Fitting a helical minibinder to a DUF488 domain

A surface that mixes aromatic and aliphatic side chains with carboxylates poses two problems at once. A binder must shield the nonpolar groups from water, yet leave each nearby charge either solvated or paired. The largely helical site considered here, on a DUF488 domain-containing protein from Euryarchaeota, presented such a mixture.

Target sequence: MKSIYSIGTSEKSAEEFFNLLKESNITKIIDIRRHNTSQLAGFSKKDDLRYFLKEICNAEYEHETSIATPETLLNKYKKDRDWAYYEKEFNKLLRDPSLKTTYNKMLEDKHTICLLCSENKPDKCHRRLILEYIKNNIQDIKIIHLMKK

Starting minibinder: SERRKRRRQEFIAALRRILAKVKDKRKKGKKGGKKKKKKGEKEERLYRLIYRLLKELEKKQKKEDKKEKEDED

Structure prediction before any mutation:
């Protein structure tokens, strides 16, 4: 059974964030944020994050926008924080047959993969919706959400 | 405590290694022409970022060391 991890950048220092990744032997980060050019507390831009991941964790970095929140849904959620609406709409996106290639790529990847987004907890985050969709509809996986102890 | 201290020291050591590498690339970027000027700006930003993170962690470690010494007294 393949394990797929997730992590959020919020409410973690750089030290805490990278130590979580190292302790789980993450070898590839898949960034599922729509926008990745700011937001990590002092280590946030994609080129800086890619550099840190390689140097600290010996991990690869990819940005996968096909499963990132669409711009209009993201802007709406930032405004109203309506999770029920967001979850419903994002789940519709996950059913798009064109995404089967993306899911299979992750499942076939030899790396230990971790999805990255901004939210601290997975409860109201698309990273959880993606992994649960894969587990329930594509292939059984072990979902591990990395959190501070 | 001891586990957290070890992790912090390891992370500080990693940041110091990265800083040295970025410092070398920064020197090479300053000598370059127009293309390398843009690359040098990235490395300068990265240098300042790593330096700030390192100083914050060293400060935290110094504070924790002081507190442990006071608790022993």
């Amino acid at each position: 059974m393949k394990s797929i991890y997730s992590i959020g950048t919020s409410e973690k220092s750089a030290e805490e964030f990278f130590n979580l990744l190292k302790e789980s032997n993450i070898t590839k980060i898949i960034d599922i944020r729509r926008h990745n050019t700011s937001q990590l507390a002092g280590f946030s831009k994609k080129d800086d994050l890619r550099y840190f991941l390689k140097e600290i964790c010996n991990a690869e970095y990819e940005h996968e926008t096909s499963i990132a929140t669409p711009e209009t849904l993201l802007n709406k959620y930032k405004k109203d924080r309506d999770w029920a609406y967001y979850e419903k709409e994002f789940n519709k996106l996950l059913r798009d047959p064109s995404l089967k290639t993306t899911y299979n790529k992750m499942l076939e990847d030899k790396h230990t993969i971790c999805l990255l987004c901004s939210e601290n907890k997975p409860d109201k985050c698309h990273r959880r919706l993606i992994l649960e969709y894969i587990k329930n509809n594509i292939q059984d996986i072990k979902i591990i959400h990395l959190m501070k102890k | 405590s001891e586990r957290r201290k070890r992790r912090r020291q390891e992370f500080i050591a990693a940041l110091r290694r990265i800083l040295a590498k970025v410092k070398d690339k920064r020197k090479k970027g300053k000598k370059g022409g127009k293309k390398k000027k843009k690359k040098g700006e990235k490395e300068e930003r990265l240098y300042r970022l790593i330096y700030r993170l390192l100083k914050e962690l060293e400060k935290k470690q110094k504070k924790e060391d002081k507190k442990e010494k006071e608790d022993e007294d």

Nothing was tested at the bench, and all structures and effects on binding were computed predictions.

In the starting model, two binder helices lay against the site. The first placed F11 against target A14, E15, F18 and I56, while the second set L49 and I50 against target F52. Binder R7, R8, K21, K42 and R45 formed salt bridges with target E23, E15, E55, D47 and D48, respectively. Each trial was built on and compared with the best design so far, called the reference. Below, target residues are identified as such, and all others belong to the binder.

1. Versus the starting reference, the combination of F11L, L49P and I50Y was predicted to bind far worse. No reliable pose emerged. Leucine removed the aromatic ring that had met target F18, while both neighbours on target F52 were replaced, one by proline, which disrupts helical hydrogen bonding. Any of these changes could have contributed.

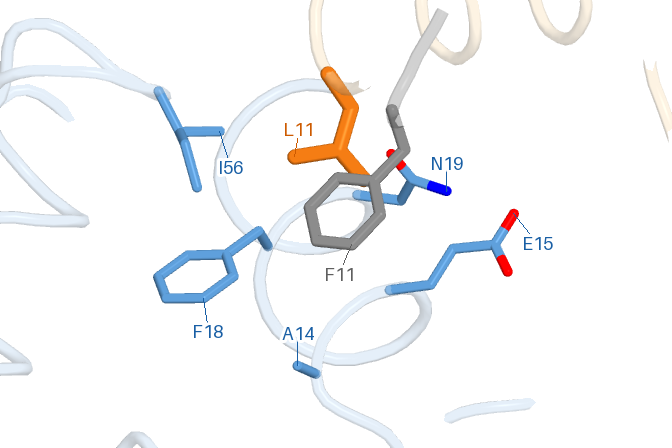
F11L beside target A14, E15, F18, N19 and I56, with the old side chain in gray, the new one in orange and target residues in blue. Only one of the repeated predictions is pictured each time, with dashes for its possible hydrogen bonds; the description keeps to bonds found in a majority of the models.

2. With I18M, L53K and L57W introduced, predicted affinity fell sharply. I18 had rested against target Y51, E55 and I56, L53 against target A14, and L57 against target E15. The variant could not be placed with confidence. Burying a lysine charge beside target A14 was a plausible cost, though inseparable from the other mutations.

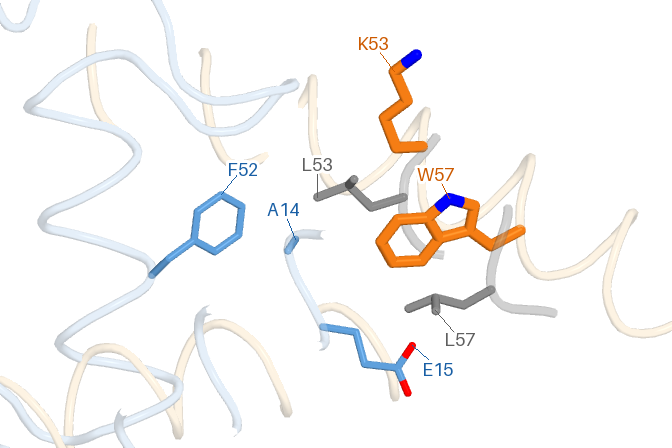
L57W and L53K, laid onto the earlier design's pose, near target A14, E15 and F52.

3. For L53W, predicted binding improved, and the variant became the reference. Leucine had reached only target A14, whereas tryptophan also met target F43 and F52. The broad indole ring apparently covered aromatic surface beyond the reach of leucine, outweighing a lost contact between L49 and target D48.

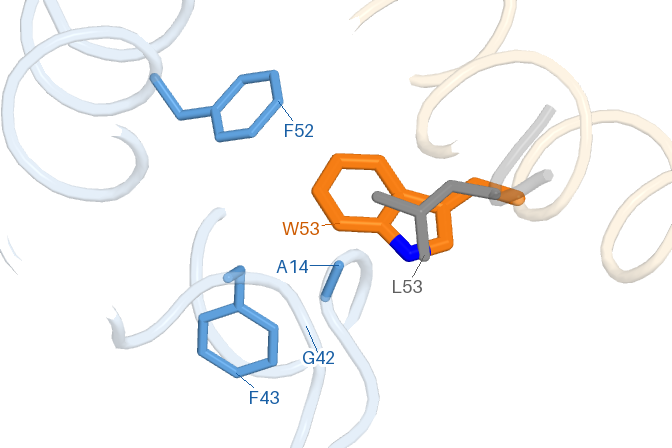
L53W among target A14, G42, F43 and F52.

4. With R7L, R8E and I50Q, the modelled complex seemed much more loosely bound. Its geometry was uncertain, but the mutations removed the arginines paired with target E23 and E15 and made a contact with target F52 polar. Glutamate at position 8 may also have repelled target E15.

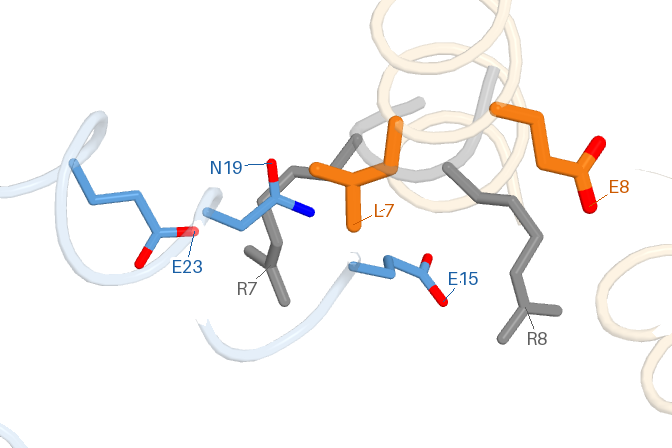
R7L and R8E, laid onto the earlier design's pose, near target E15, N19 and E23.

5. Versus the reference, the variant carrying R17N, R52T and K60H was predicted to bind worse. Positions 17 and 52 made no persistent target contact before or after, and K60 had only grazed target E15, a contact that histidine did not maintain. These small differences did not explain the decline.

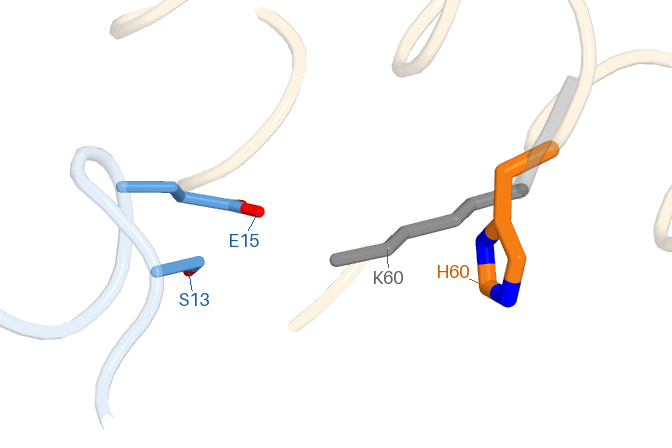
K60H near target S13 and E15.

6. With L49W and R52D introduced, computed affinity dropped steeply. L49 had lain against target F52, R52 had no regular partner, and the variant had no dependable pose. A second tryptophan, one helical turn from W53, may have crowded the patch, although the charge reversal could also have mattered.

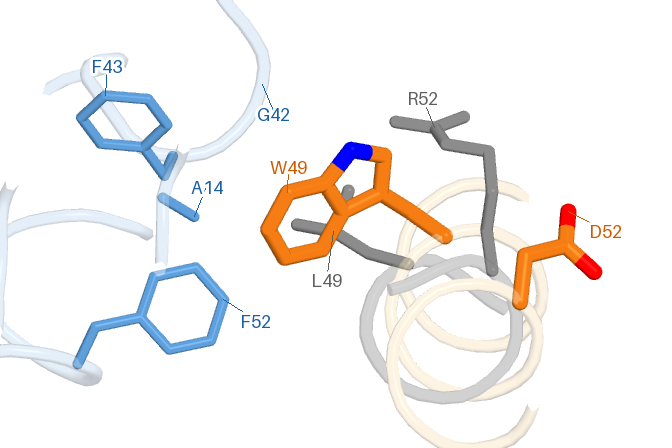
L49W and R52D with target A14, G42, F43 and F52.

7. In the case of R7M and A14T, predicted binding strengthened, and both mutations were carried forward. Methionine gave up the salt bridge to target E23 but lay against both target N19 and E23, while R3 took over the charge pairing, despite also approaching the like charge of target K149. Threonine reached target I56, where alanine had made no lasting contact. Either mutation could have supplied the gain.

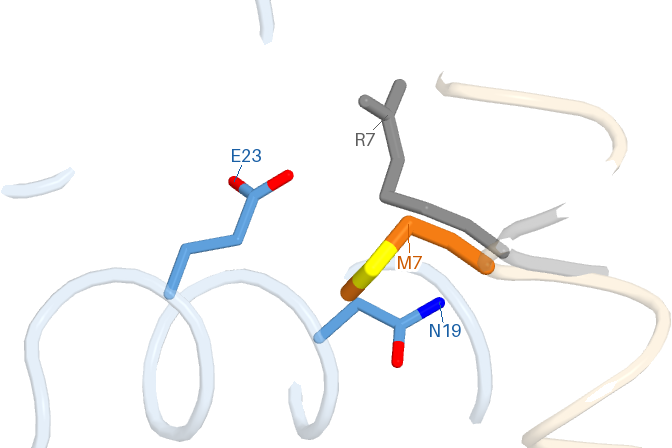
R7M beside target N19 and E23.

8. With L15Y, the predicted complex seemed far more loosely bound. Tyrosine pressed against target I56, which leucine had only brushed, and W53 gained target F18. However, F11 shifted from target A14 toward target N19 and K22, and R8 lost its packing against target E15. The larger ring seemingly won its contact by disturbing its neighbours.

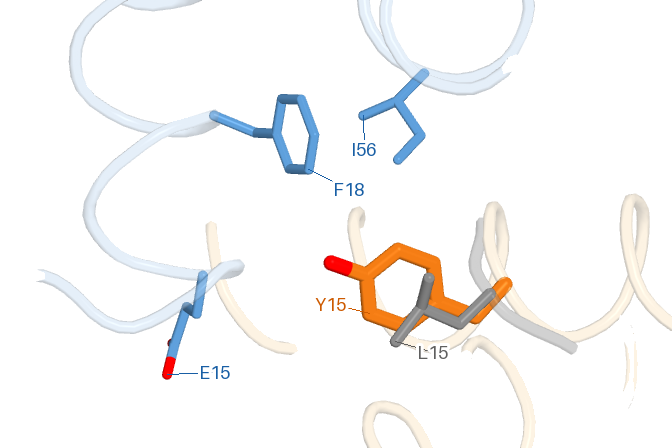
L15Y near target E15, F18 and I56.

9. Versus the reference, I18V, K42F and L57A together were predicted to bind better, and all three were retained. Phenylalanine lay against target D47 and D48, where lysine had by then only skimmed the former. Valine kept target E55 but released target Y51 and I56, and alanine scarcely reached target E15. Elsewhere, R3, L15 and W53 gained packing against target E23, I56 and F18, respectively, while F11 lost target A14 and I56. The two smaller side chains may have let the helices settle differently, but no mutation could be credited individually.

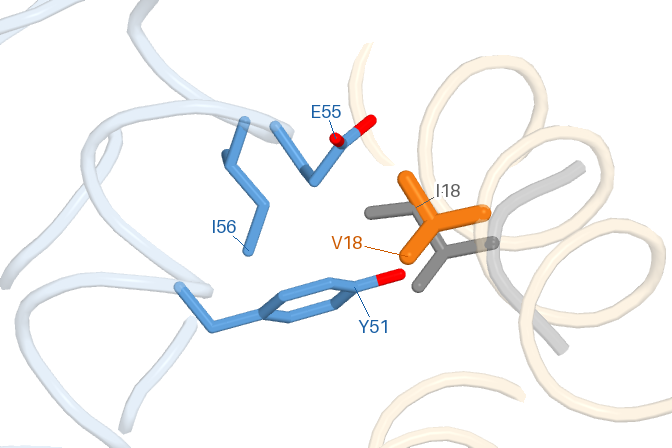
I18V beside target Y51, E55 and I56.

10. With F11Q and K25Q introduced, expected affinity fell greatly, and no trustworthy arrangement was obtained. F11 had contacted target E15 and F18, whereas K25 had only a glancing contact with target Y51. Exchanging the aromatic ring for a polar amide was therefore the likelier cause, though it was not tested alone.

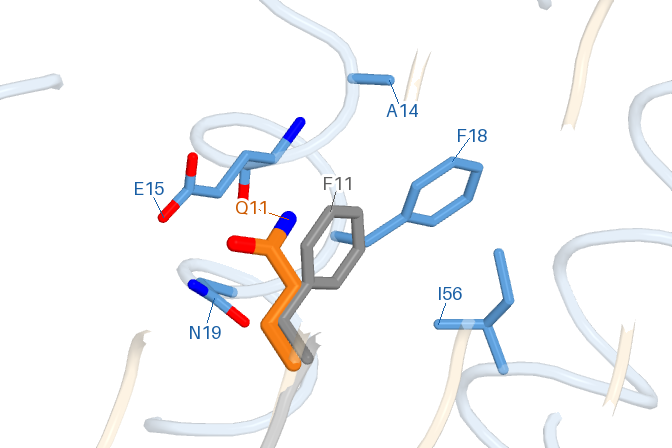
F11Q, laid onto the earlier design's pose, among target A14, E15, F18, N19 and I56.

11. For L15F and K25G, predicted binding became much worse. Phenylalanine lost the contact that leucine had made with target I56, glycine lost the faint one with target Y51, and R3 parted from target E23. The result echoed L15Y, suggesting that rings fitted poorly at position 15, although glycine could also have weakened the helix.

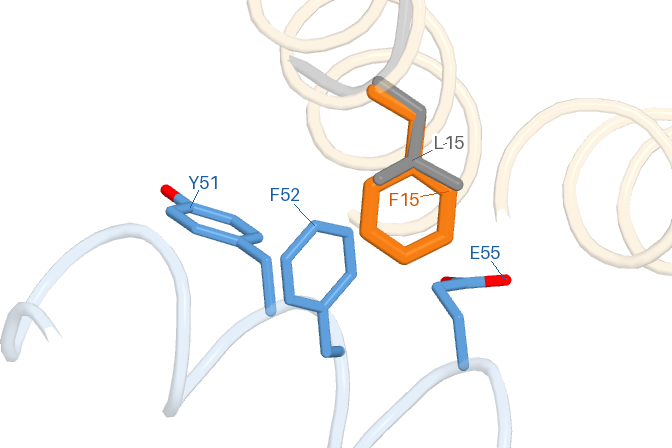
L15F near target Y51, F52 and E55, with the old binder laid onto the new pose.

12. With K25S and L46I, the modelled complex seemed about as tightly bound, and the reference was kept. Isoleucine met target D48, Y51 and F52 just as leucine had, consistent with their similar size and character. Serine gave up a marginal contact with target Y51. New packing of K21 against target E55 and F42 against target Y51 brought no clear net benefit.

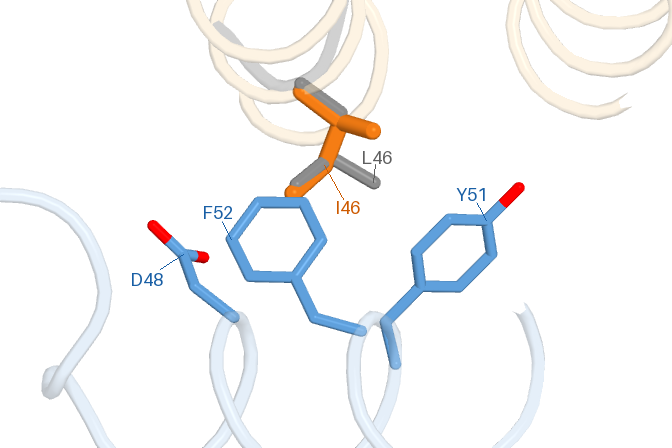
L46I beside target D48, Y51 and F52.

13. Versus the reference, the variant with F11W, T14V and F42W was predicted to bind about equally well, and was not adopted. W11 added target A14 and I56 to the existing contacts, and V14 kept target I56. W42 retained target D47, reached target Y51 and hydrogen-bonded to target D48. These gains may have been offset by lost packing of R3 against target E23 and L15 against target I56.

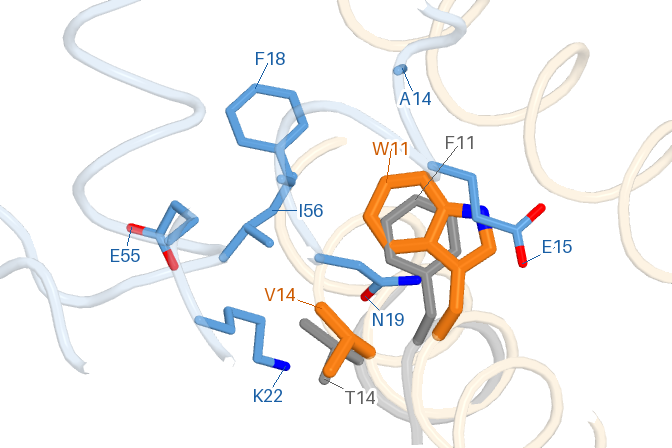
F11W and T14V among target A14, E15, F18, N19, K22, E55 and I56.

14. With E10R introduced, predicted affinity held roughly steady, leaving the reference unchanged. Neither side chain engaged the target consistently, though R3 lost its packing against target E23. Extra positive charge without a partner apparently offered little, even at a site rich in carboxylates.

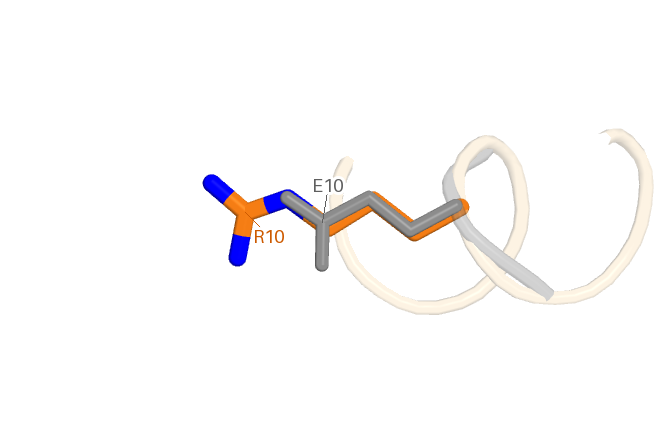
E10R, with no target residue close enough to be drawn.

15. When it came to A57Y, computed binding worsened. Where alanine had hardly met target E15, tyrosine lay against it and hydrogen-bonded to its backbone. Yet R3, R8 and L15 lost packing against target E23, E15 and I56, respectively. Bulk here on the second helix seemed to compromise the fit of the first.

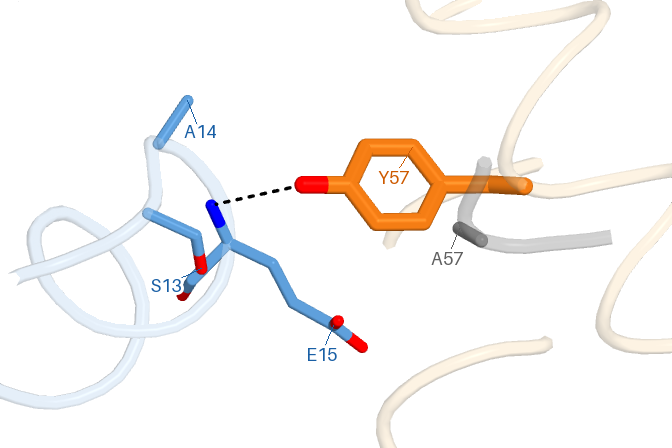
A57Y beside target S13, A14 and E15.

16. With L15M, K21R and A57R, the predicted complex seemed much less tightly bound. The reference had held L15 against target I56, K21 in a salt bridge with target E55, and A57 just within reach of target E15. Although arginine can pair with glutamate, the variant yielded no credible pose, so contacts could not establish the cause.

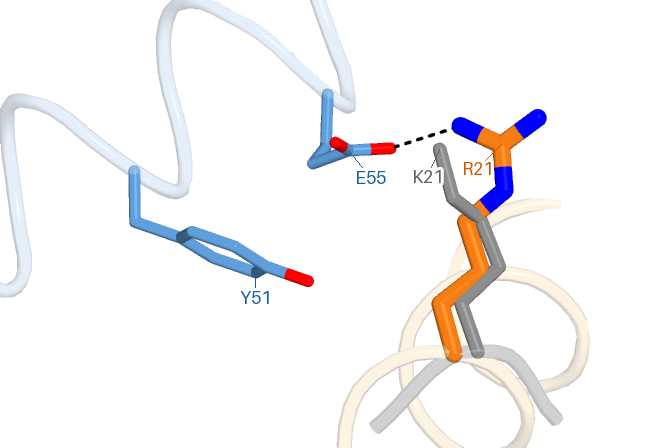
K21R near target Y51 and E55.

17. Versus the reference, V22I, R45H and A57Y together were predicted to bind far worse. Isoleucine preserved the contact with target Y51. Histidine avoided the like-charge approach to target K45, but exchanged the salt bridge with target D48 for a hydrogen bond. Y57 again bonded to the backbone of target E15, while R3 and L15 again lost packing, and R3 neared target K149. Losing the salt bridge may have compounded the penalty seen with A57Y alone.

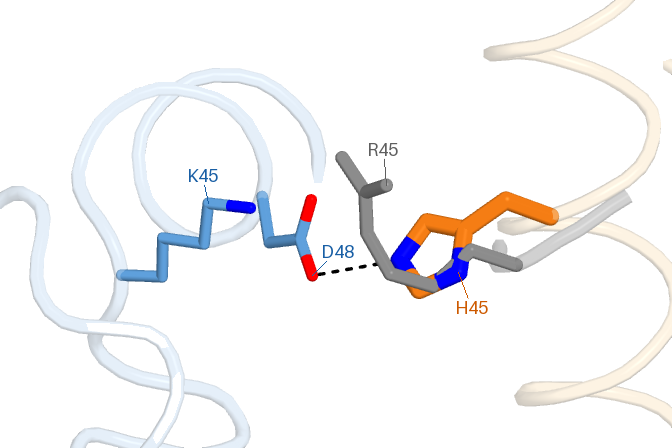
R45H beside target K45 and D48.

The best design overall was that of trial 9, which carried R7M, A14T, I18V, K42F, L53W and L57A. It was predicted to bind far better than the starting design, and its interface was modelled with confidence.

Final sequence: SERRKRMRQEFIATLRRVLAKVKDKRKKGKKGGKKKKKKGEFEERLYRLIYRWLKEAEKKQKKEDKKEKEDED

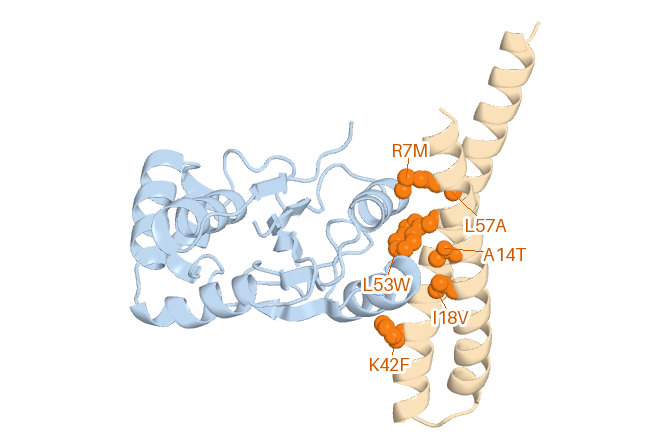
The whole final complex, with the target in pale blue, the binder in pale orange and side chains that differ from the start as orange spheres.

The predictions favored a nonpolar centre with aromatic rings at particular positions. The clearest preference was for tryptophan at position 53, the only improvement isolated as a single mutation, which ultimately contacted target A14, F18, F43 and F52. Aliphatic residues at 46, 49 and 50 surrounded target F52, with leucine or isoleucine apparently acceptable at 46. Position 11 appeared to suit phenylalanine or tryptophan against target E15 and F18, while threonine or valine at 14 and leucine at 15 could cover target I56, and V22 met target Y51. M7, V18, F42 and A57 were favored only as members of combinations. Around this centre, basic residues at 3, 8, 21 and 45 paired with target E23, E15, E55 and D48.

The predictions argued most directly against tyrosine at 15 or 57, where a new local contact came with losses elsewhere. Less certainly, because other mutations accompanied them, they disfavored phenylalanine at 15, leucine or glutamine at 11, proline or tryptophan at 49, tyrosine or glutamine at 50, lysine at 53, and loss of the positive charge at 8 or 45. Overall, they favored bulk over the target's aromatic patch, modest side chains beside it, and positive charges placed where a carboxylate lay within reach.